The target is a DUF4352 domain-containing protein from Microbacteriaceae: MVEATWGQVADLGNGVQATIADSKRLEVKAETPGETSGPAVALTVELTNKSQGSIDVGSPIVTLTDQAGVLGQPTTSSPFKPFTGSVAPGKSAAAVLVFLVPRSDAGPFKLSVTYAAGQPTALFSGTI

The starting binder is a nanobody: QVQLAESGGGLVQPGGSLRLSCSASGGWDDIYKMGWYRQAPGKQRELVASIYIRIEGTTNYADSVKGRFTISRDNVEKRVYLEMNNLKPEDTAVYYCNARLFGTEYWGQGTQVTVSS

Predicted complex (target, then binder):
Amino acid sequence: MVEATWGQVADLGNGVQATIADSKRLEVKAETPGETSGPAVALTVELTNKSQGSIDVGSPIVTLTDQAGVLGQPTTSSPFKPFTGSVAPGKSAAAVLVFLVPRSDAGPFKLSVTYAAGQPTALFSGTI
Amino acid sequence: QVQLAESGGGLVQPGGSLRLSCSASGGWDDIYKMGWYRQAPGKQRELVASIYIRIEGTTNYADSVKGRFTISRDNVEKRVYLEMNNLKPEDTAVYYCNARLFGTEYWGQGTQVTVSS
């Protein structure tokens, strides 16, 4: 596990670097059956591939927790955008991860990101 | 739809200074990173400097401009600036503003910077 704050680079030690490129609060309007509308946070994660081989980013594992350890509820409603496909050497990809979080929850928050199964995890901390 | 407008280019003598400005309209809240790129005749477009809009302390510079150029942002006026000091003839190029949103990016039309005696 590699720890960083918002804006810092988490160097995963395998030629992949991760950072939180954006954070904001918003209201989500559910677009998918079973999804919930409400106050949310959006975090943009940018991955940079400094290795010499392509990396697969299509199956990330992500968790957001608040200061009390309460999980934010993930949603695929707009503006959610997953990582897709693979990242070629020297290139970057970004995803927008969205979690329903009460307006009163000021954080700080922790975001755990594993960009693909079996890869190192980055743990980011910050406020939104 | 984001629209970017550059200003501040021009002709300057070696050792001089210029300040480029880029205004963004139509999507500021969706932009997460802005930057300046340049392209000299016969060369590839290259990154000059970039800055994250809402995350503190996240500026990047090309090695060739470190210590001479400074990128900054004004989130109230929705602008990004490039302060260029100690300009050299090799800084001569068209300078382009870039805005990155998730899934897309936008470019300005460019502003010419010419450093010549």

The site is mostly strand. Small or nonpolar target residues (A21, A42, T44, A94, V96) lie among charged ones (D22, K24, E46), while loops supply W6, G7, P79 and K81. Numbering is sequential along each chain and follows no antibody scheme.

All structures and effects here come from computation, not measurement. Each mutant is compared with the baseline, the best design so far.

## Mutant 1

Y32->N and I55->S put small polar residues in CDR1 and CDR2. Both originals rest against target A21 and D22, and I55 also meets target W6 and G7. Taken alone, this mutant is predicted to bind less tightly than the baseline. Its placement is uncertain; lost nonpolar surface may be responsible.

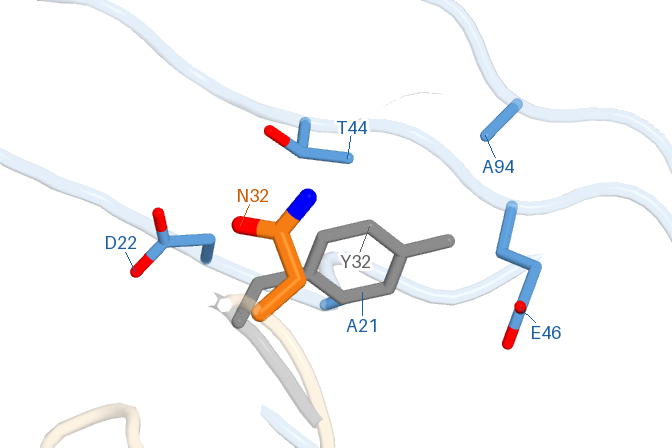
Y32->N laid onto the baseline pose near target A21 and D22, with the old side chain gray, the new one orange and target residues blue. Dashes in these pictures mark polar contacts in a single prediction; the description keeps to bonds found in a majority of the models.

## Mutant 2

Y32->R and Y52->F replace two tyrosines touching target A21; Y52, in CDR2, also hydrogen-bonds to target E46. Under these swaps, interaction is expected to be disfavoured. No reliable pose emerges. Phenylalanine lacks the bonding hydroxyl, though either swap could be at fault.

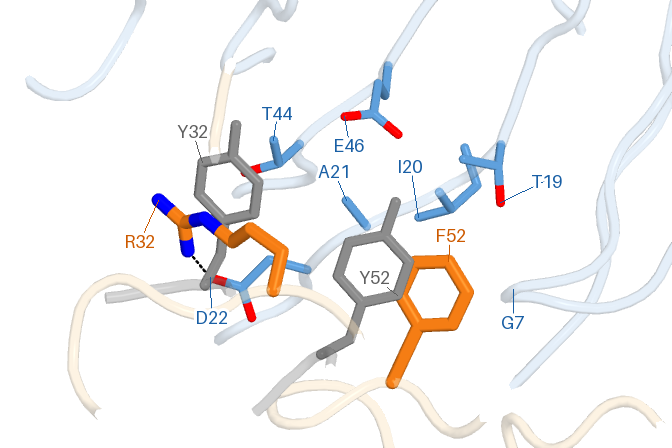
Y52->F and Y32->R beside target T19, A21, D22 and E46.

## Mutant 3

Y32->V shrinks the residue over target A21 and D22, and K33->N replaces CDR1's salt-bridge partner for target E46. The pair lowers predicted affinity. The binding mode is unresolved, but losing a ring and a complementary charge is plausibly costly.

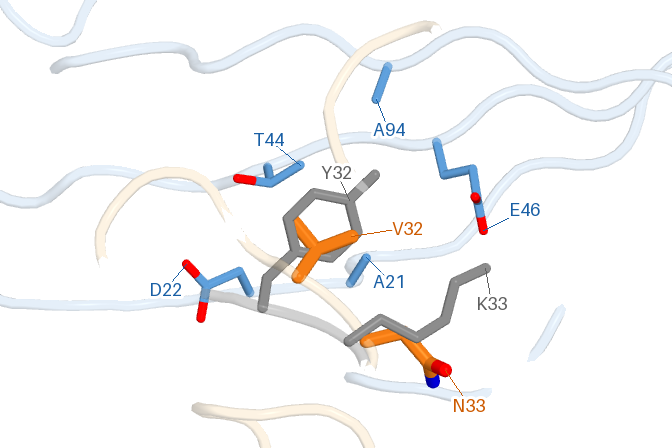
Y32->V and K33->N near target A21, D22 and E46.

## Mutant 4

Y32->N returns with F102->D, in CDR3, where phenylalanine covers target K81, A94, A95 and V96. By prediction, this mutant may well bind less tightly than the baseline. It cannot be placed with confidence; a carboxylate may suit that largely nonpolar patch poorly.

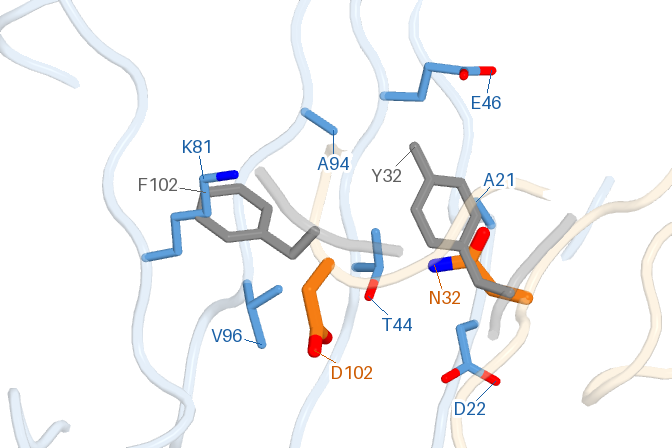
F102->D and Y32->N with target A21, K81, A94 and V96.

## Mutant 5

Y52->K replaces the ring at target A21 and E46, and F102->H the ring over target A94 to V96. Modelled interaction is disfavoured. With no dependable pose, reduced hydrophobic contact is only a guess at the cause.

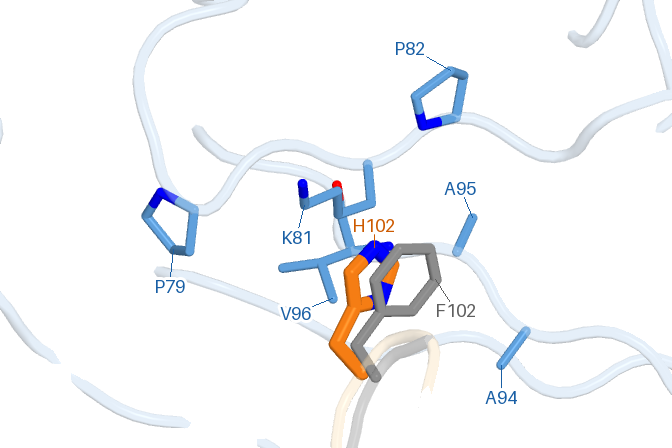
F102->H laid onto the baseline pose near target K81, A94 and V96.

## Mutant 6

Y52->R puts a positive charge where tyrosine bonds to target E46, and I55->V shortens the residue against target W6 and G7. Together they lower computed affinity. The geometry is uncertain, and charge may be no substitute for close fit.

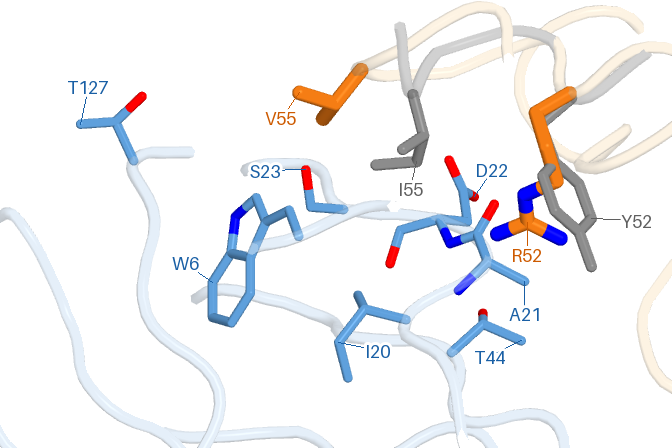
Y52->R and I55->V laid onto the baseline pose near target W6, A21 and D22.

## Mutant 7

Y32->T and Y52->Q exchange both rings on target A21 for neutral polar side chains. This mutant is expected to bind less tightly, so the starting design remains the baseline. No clear pose forms, perhaps because hydrogen-bonding groups alone cannot replace the rings.

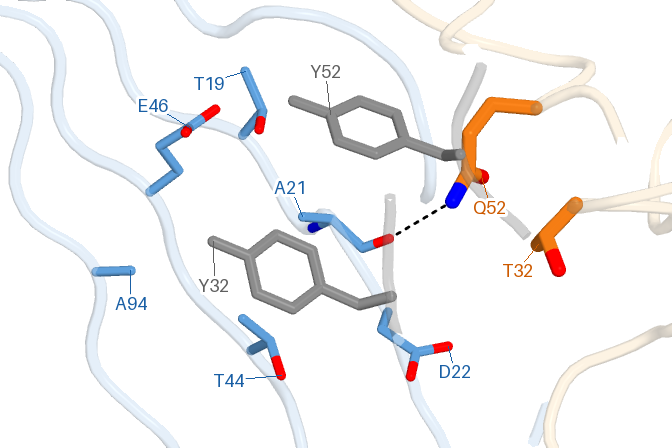
Y52->Q and Y32->T beside target T19, A21, T44 and E46.

## Mutant 8

I55->F enlarges the CDR2 residue touching target W6, G7, A21 and D22. Under this swap, predicted interaction is strongly favoured, and the mutant becomes the baseline. F55 keeps those neighbours and reaches target S23, while binder R54 settles against target A21. The broad nonpolar ring probably fills this junction of loop and strand more fully.

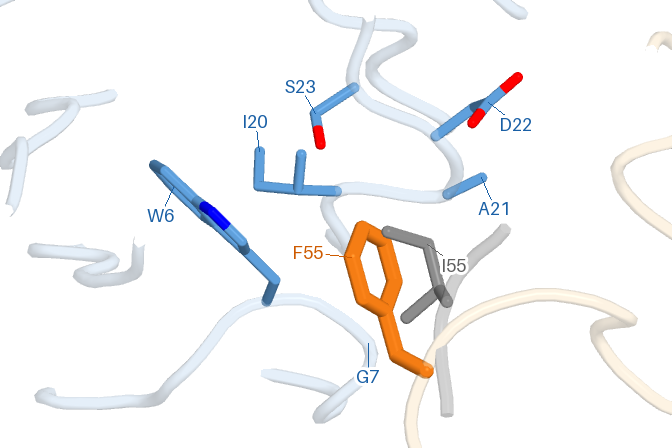
I55->F among target W6, G7, A21, D22 and S23.

## Mutant 9

D30->W replaces a CDR1 aspartate that forms a salt bridge with target K24. The swap raises predicted affinity and is kept. W30 lies against target K24, L26, A42 and P79, and binder R54 gains a salt bridge with target D22. Burying this nonpolar patch likely outweighs the old ion pair, since water competes for exposed charges.

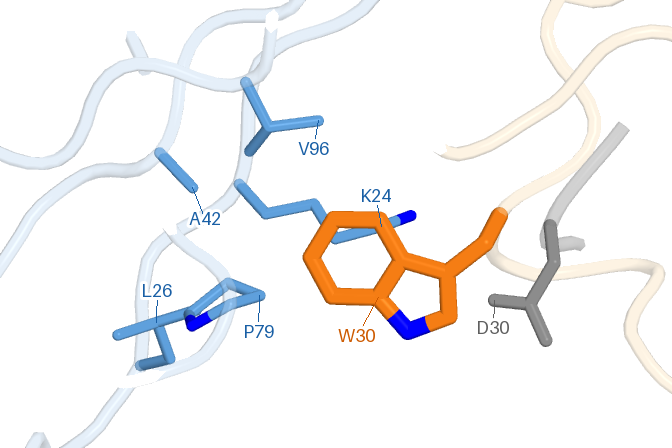
D30->W with target K24, L26, A42 and P79.

## Mutant 10

Y32->K and Y52->L replace tyrosines that now both hydrogen-bond to target E46. Y32 also covers target A21, T44 and A94, and Y52 target T19 and A21. This mutant is predicted to bind far less tightly than the baseline. Its pose is unsettled; presumably neither replacement combines flat packing with a well-placed hydrogen bond.

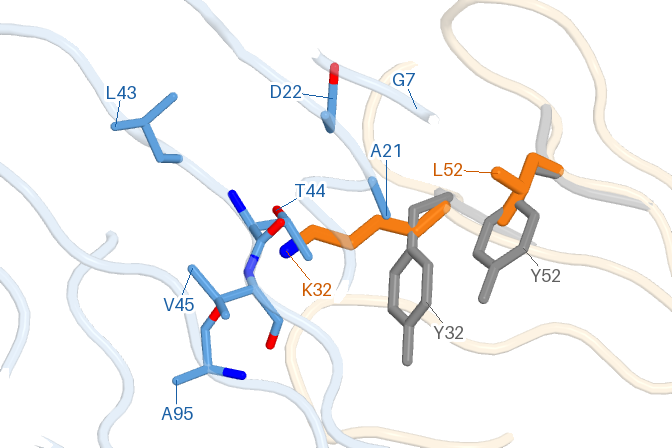
Y32->K and Y52->L laid onto the baseline pose near target A21, D22 and T44.

## Mutant 11

Y52->N changes only the tyrosine spanning target T19, A21 and E46. Interaction is computed to be strongly disfavoured. Although no trustworthy pose results, this isolates the importance of binder Y52. Asparagine is probably too short to cover the strand and reach the glutamate.

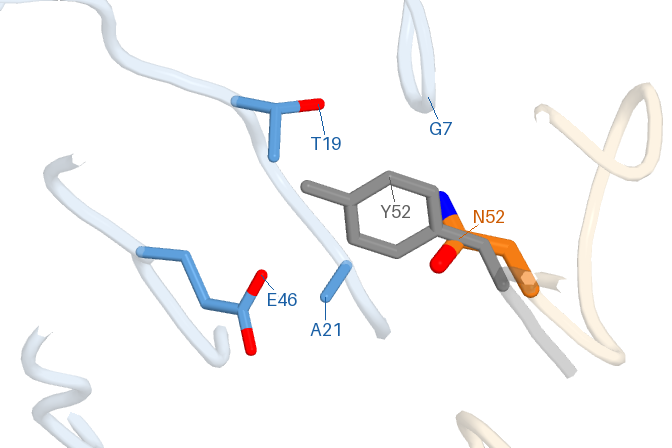
Y52->N near target G7, T19, A21 and E46.

## Mutant 12

K33->R alters the partner of target E46, and F102->M replaces a ring now resting only on target V96. The pair raises modelled affinity, and both swaps carry forward. R33 keeps the salt bridge and hydrogen-bonds to target S92, while M102 touches target P79 and V96. Arginine's reach, methionine's flexibility or both could explain the gain.

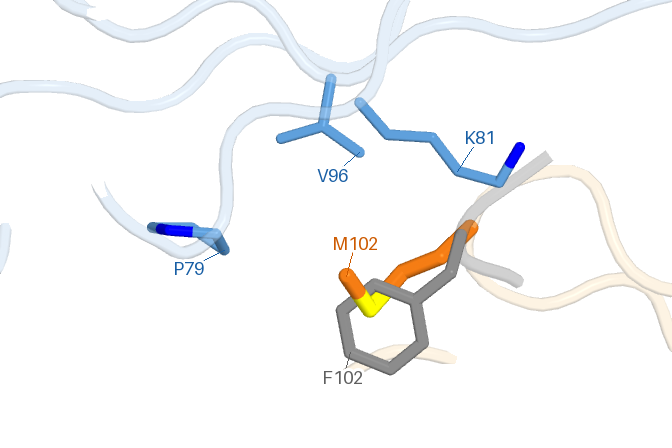
F102->M beside target P79, K81 and V96.

## Mutant 13

R33->E reverses the charge facing target E46, and F55->I restores isoleucine against target W6, G7, A21 and D22. This mutant is expected to bind far less tightly than the baseline. It has no convincing placement. Repulsion between glutamates and loss of the ring may both contribute.

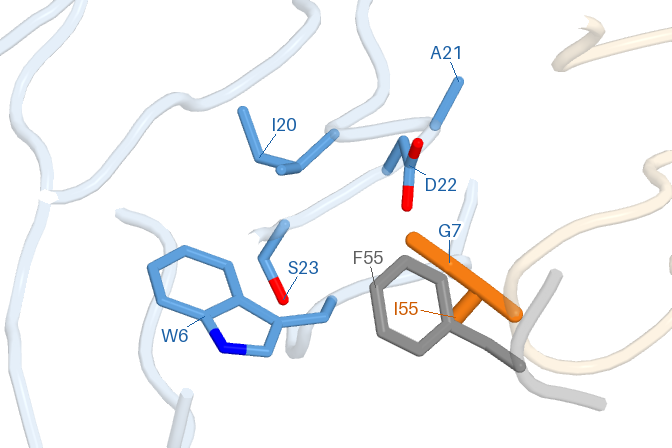
F55->I laid onto the baseline pose near target W6, G7, A21 and D22.

## Mutant 14

Y32->R replaces the ring over target A21, T44, E46 and A94, and E56->G removes a CDR2 side chain that grazes target G7 and Q8. Predicted interaction is heavily disfavoured, and the pose is uncertain. Losing the tyrosine seems the likelier cause, though glycine could also loosen the loop.

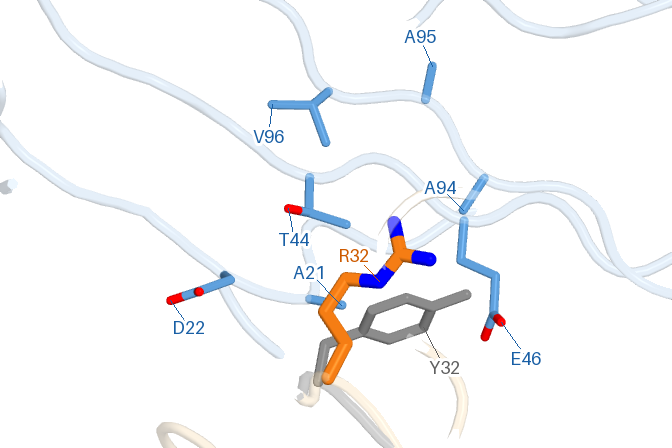
Y32->R laid onto the baseline pose near target A21, T44, E46 and A94.

## Mutant 15

R100->H and G103->D alter CDR3, where R100 skims target E46 and S92, and G103 brushes target K81 and A94. Together they raise computed affinity and join the baseline. H100 stays marginal, while D103 and binder M102 both engage target K81. Binder R54 also no longer sits near the like charge of target K24. Better charge matching is a plausible reason, but neither swap is tested alone.

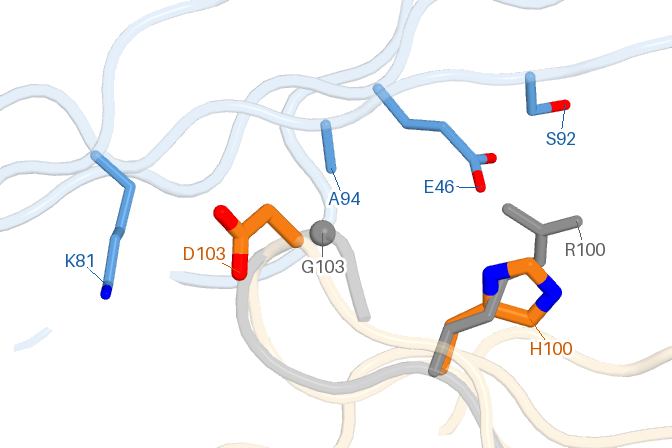
G103->D and R100->H with target E46, K81, S92 and A94.

## Mutant 16

R33->H replaces the arginine paired with target E46, and F55->H the ring spanning target W6, G7 and A21 to S23. By prediction, this mutant binds far less tightly than the baseline. H33 hardly reaches the glutamate. H55 hydrogen-bonds to target S23 and the backbone of G7 and I20, but both it and binder R54 leave target A21. The new bonds apparently cannot repay the lost salt bridge and packing.

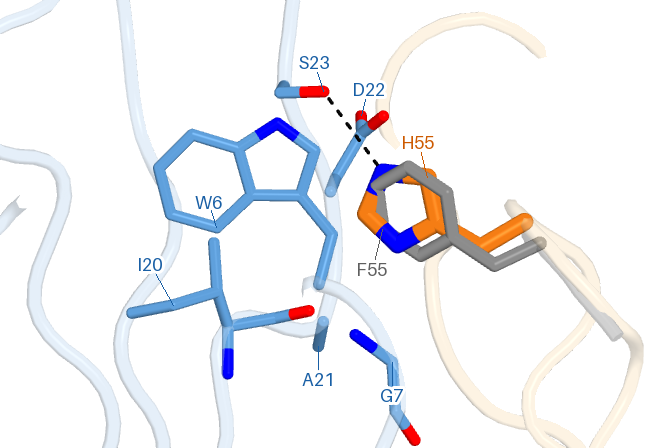
F55->H among target W6, G7, I20, A21 and S23.

## Mutant 17

D29->M changes a CDR1 residue whose backbone hydrogen-bonds to target K24, and D103->S changes the aspartate against target K81. Interaction is expected to be disfavoured, so the baseline stands. M29 keeps the backbone bond, whereas S103 only grazes target K81 and A94. Each swap removes a negative charge near a target lysine, which may explain the decline.

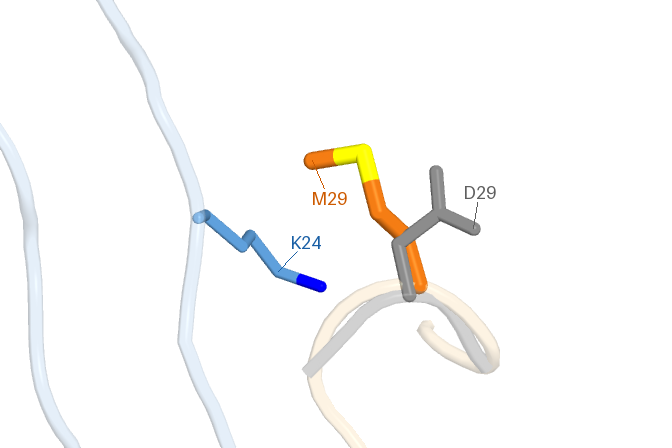
D29->M beside target K24.

## What the predictions favour

The best design carries D30->W, K33->R, I55->F, R100->H, F102->M and G103->D. It has a confidently modelled interface and is predicted to bind far better than the start: QVQLAESGGGLVQPGGSLRLSCSASGGWDWIYRMGWYRQAPGKQRELVASIYIRFEGTTNYADSVKGRFTISRDNVEKRVYLEMNNLKPEDTAVYYCNAHLMDTEYWGQGTQVTVSS

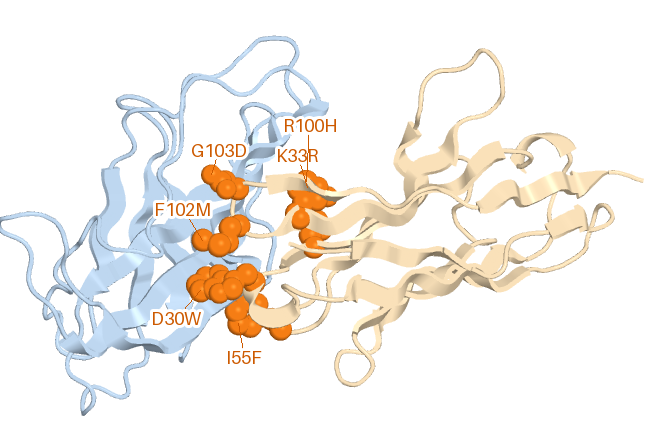
The final complex, with the target pale blue, the binder pale orange and side chains that differ from the start as orange spheres.

The predictions favour aromatic side chains across this strand surface. Single swaps support binder F55 beside target W6 and G7, binder W30 over target L26, A42 and P79, and binder Y52 between target A21 and E46. Binder Y32 also appears central: every mutant lacking it fares worse, though each carries a second swap.

Paired swaps suggest complementary charges around these rings, with binder R33 facing target E46 and binder D103 beside target K81. They also support a nonpolar residue such as methionine at binder position 102, against target V96.

The changes to avoid are replacing either interface tyrosine, removing the positive charge at binder position 33, and putting smaller or polar residues at 55 or strongly polar ones at 102. Extra hydrogen bonds are unlikely to help when they come at the expense of packing and charge pairing.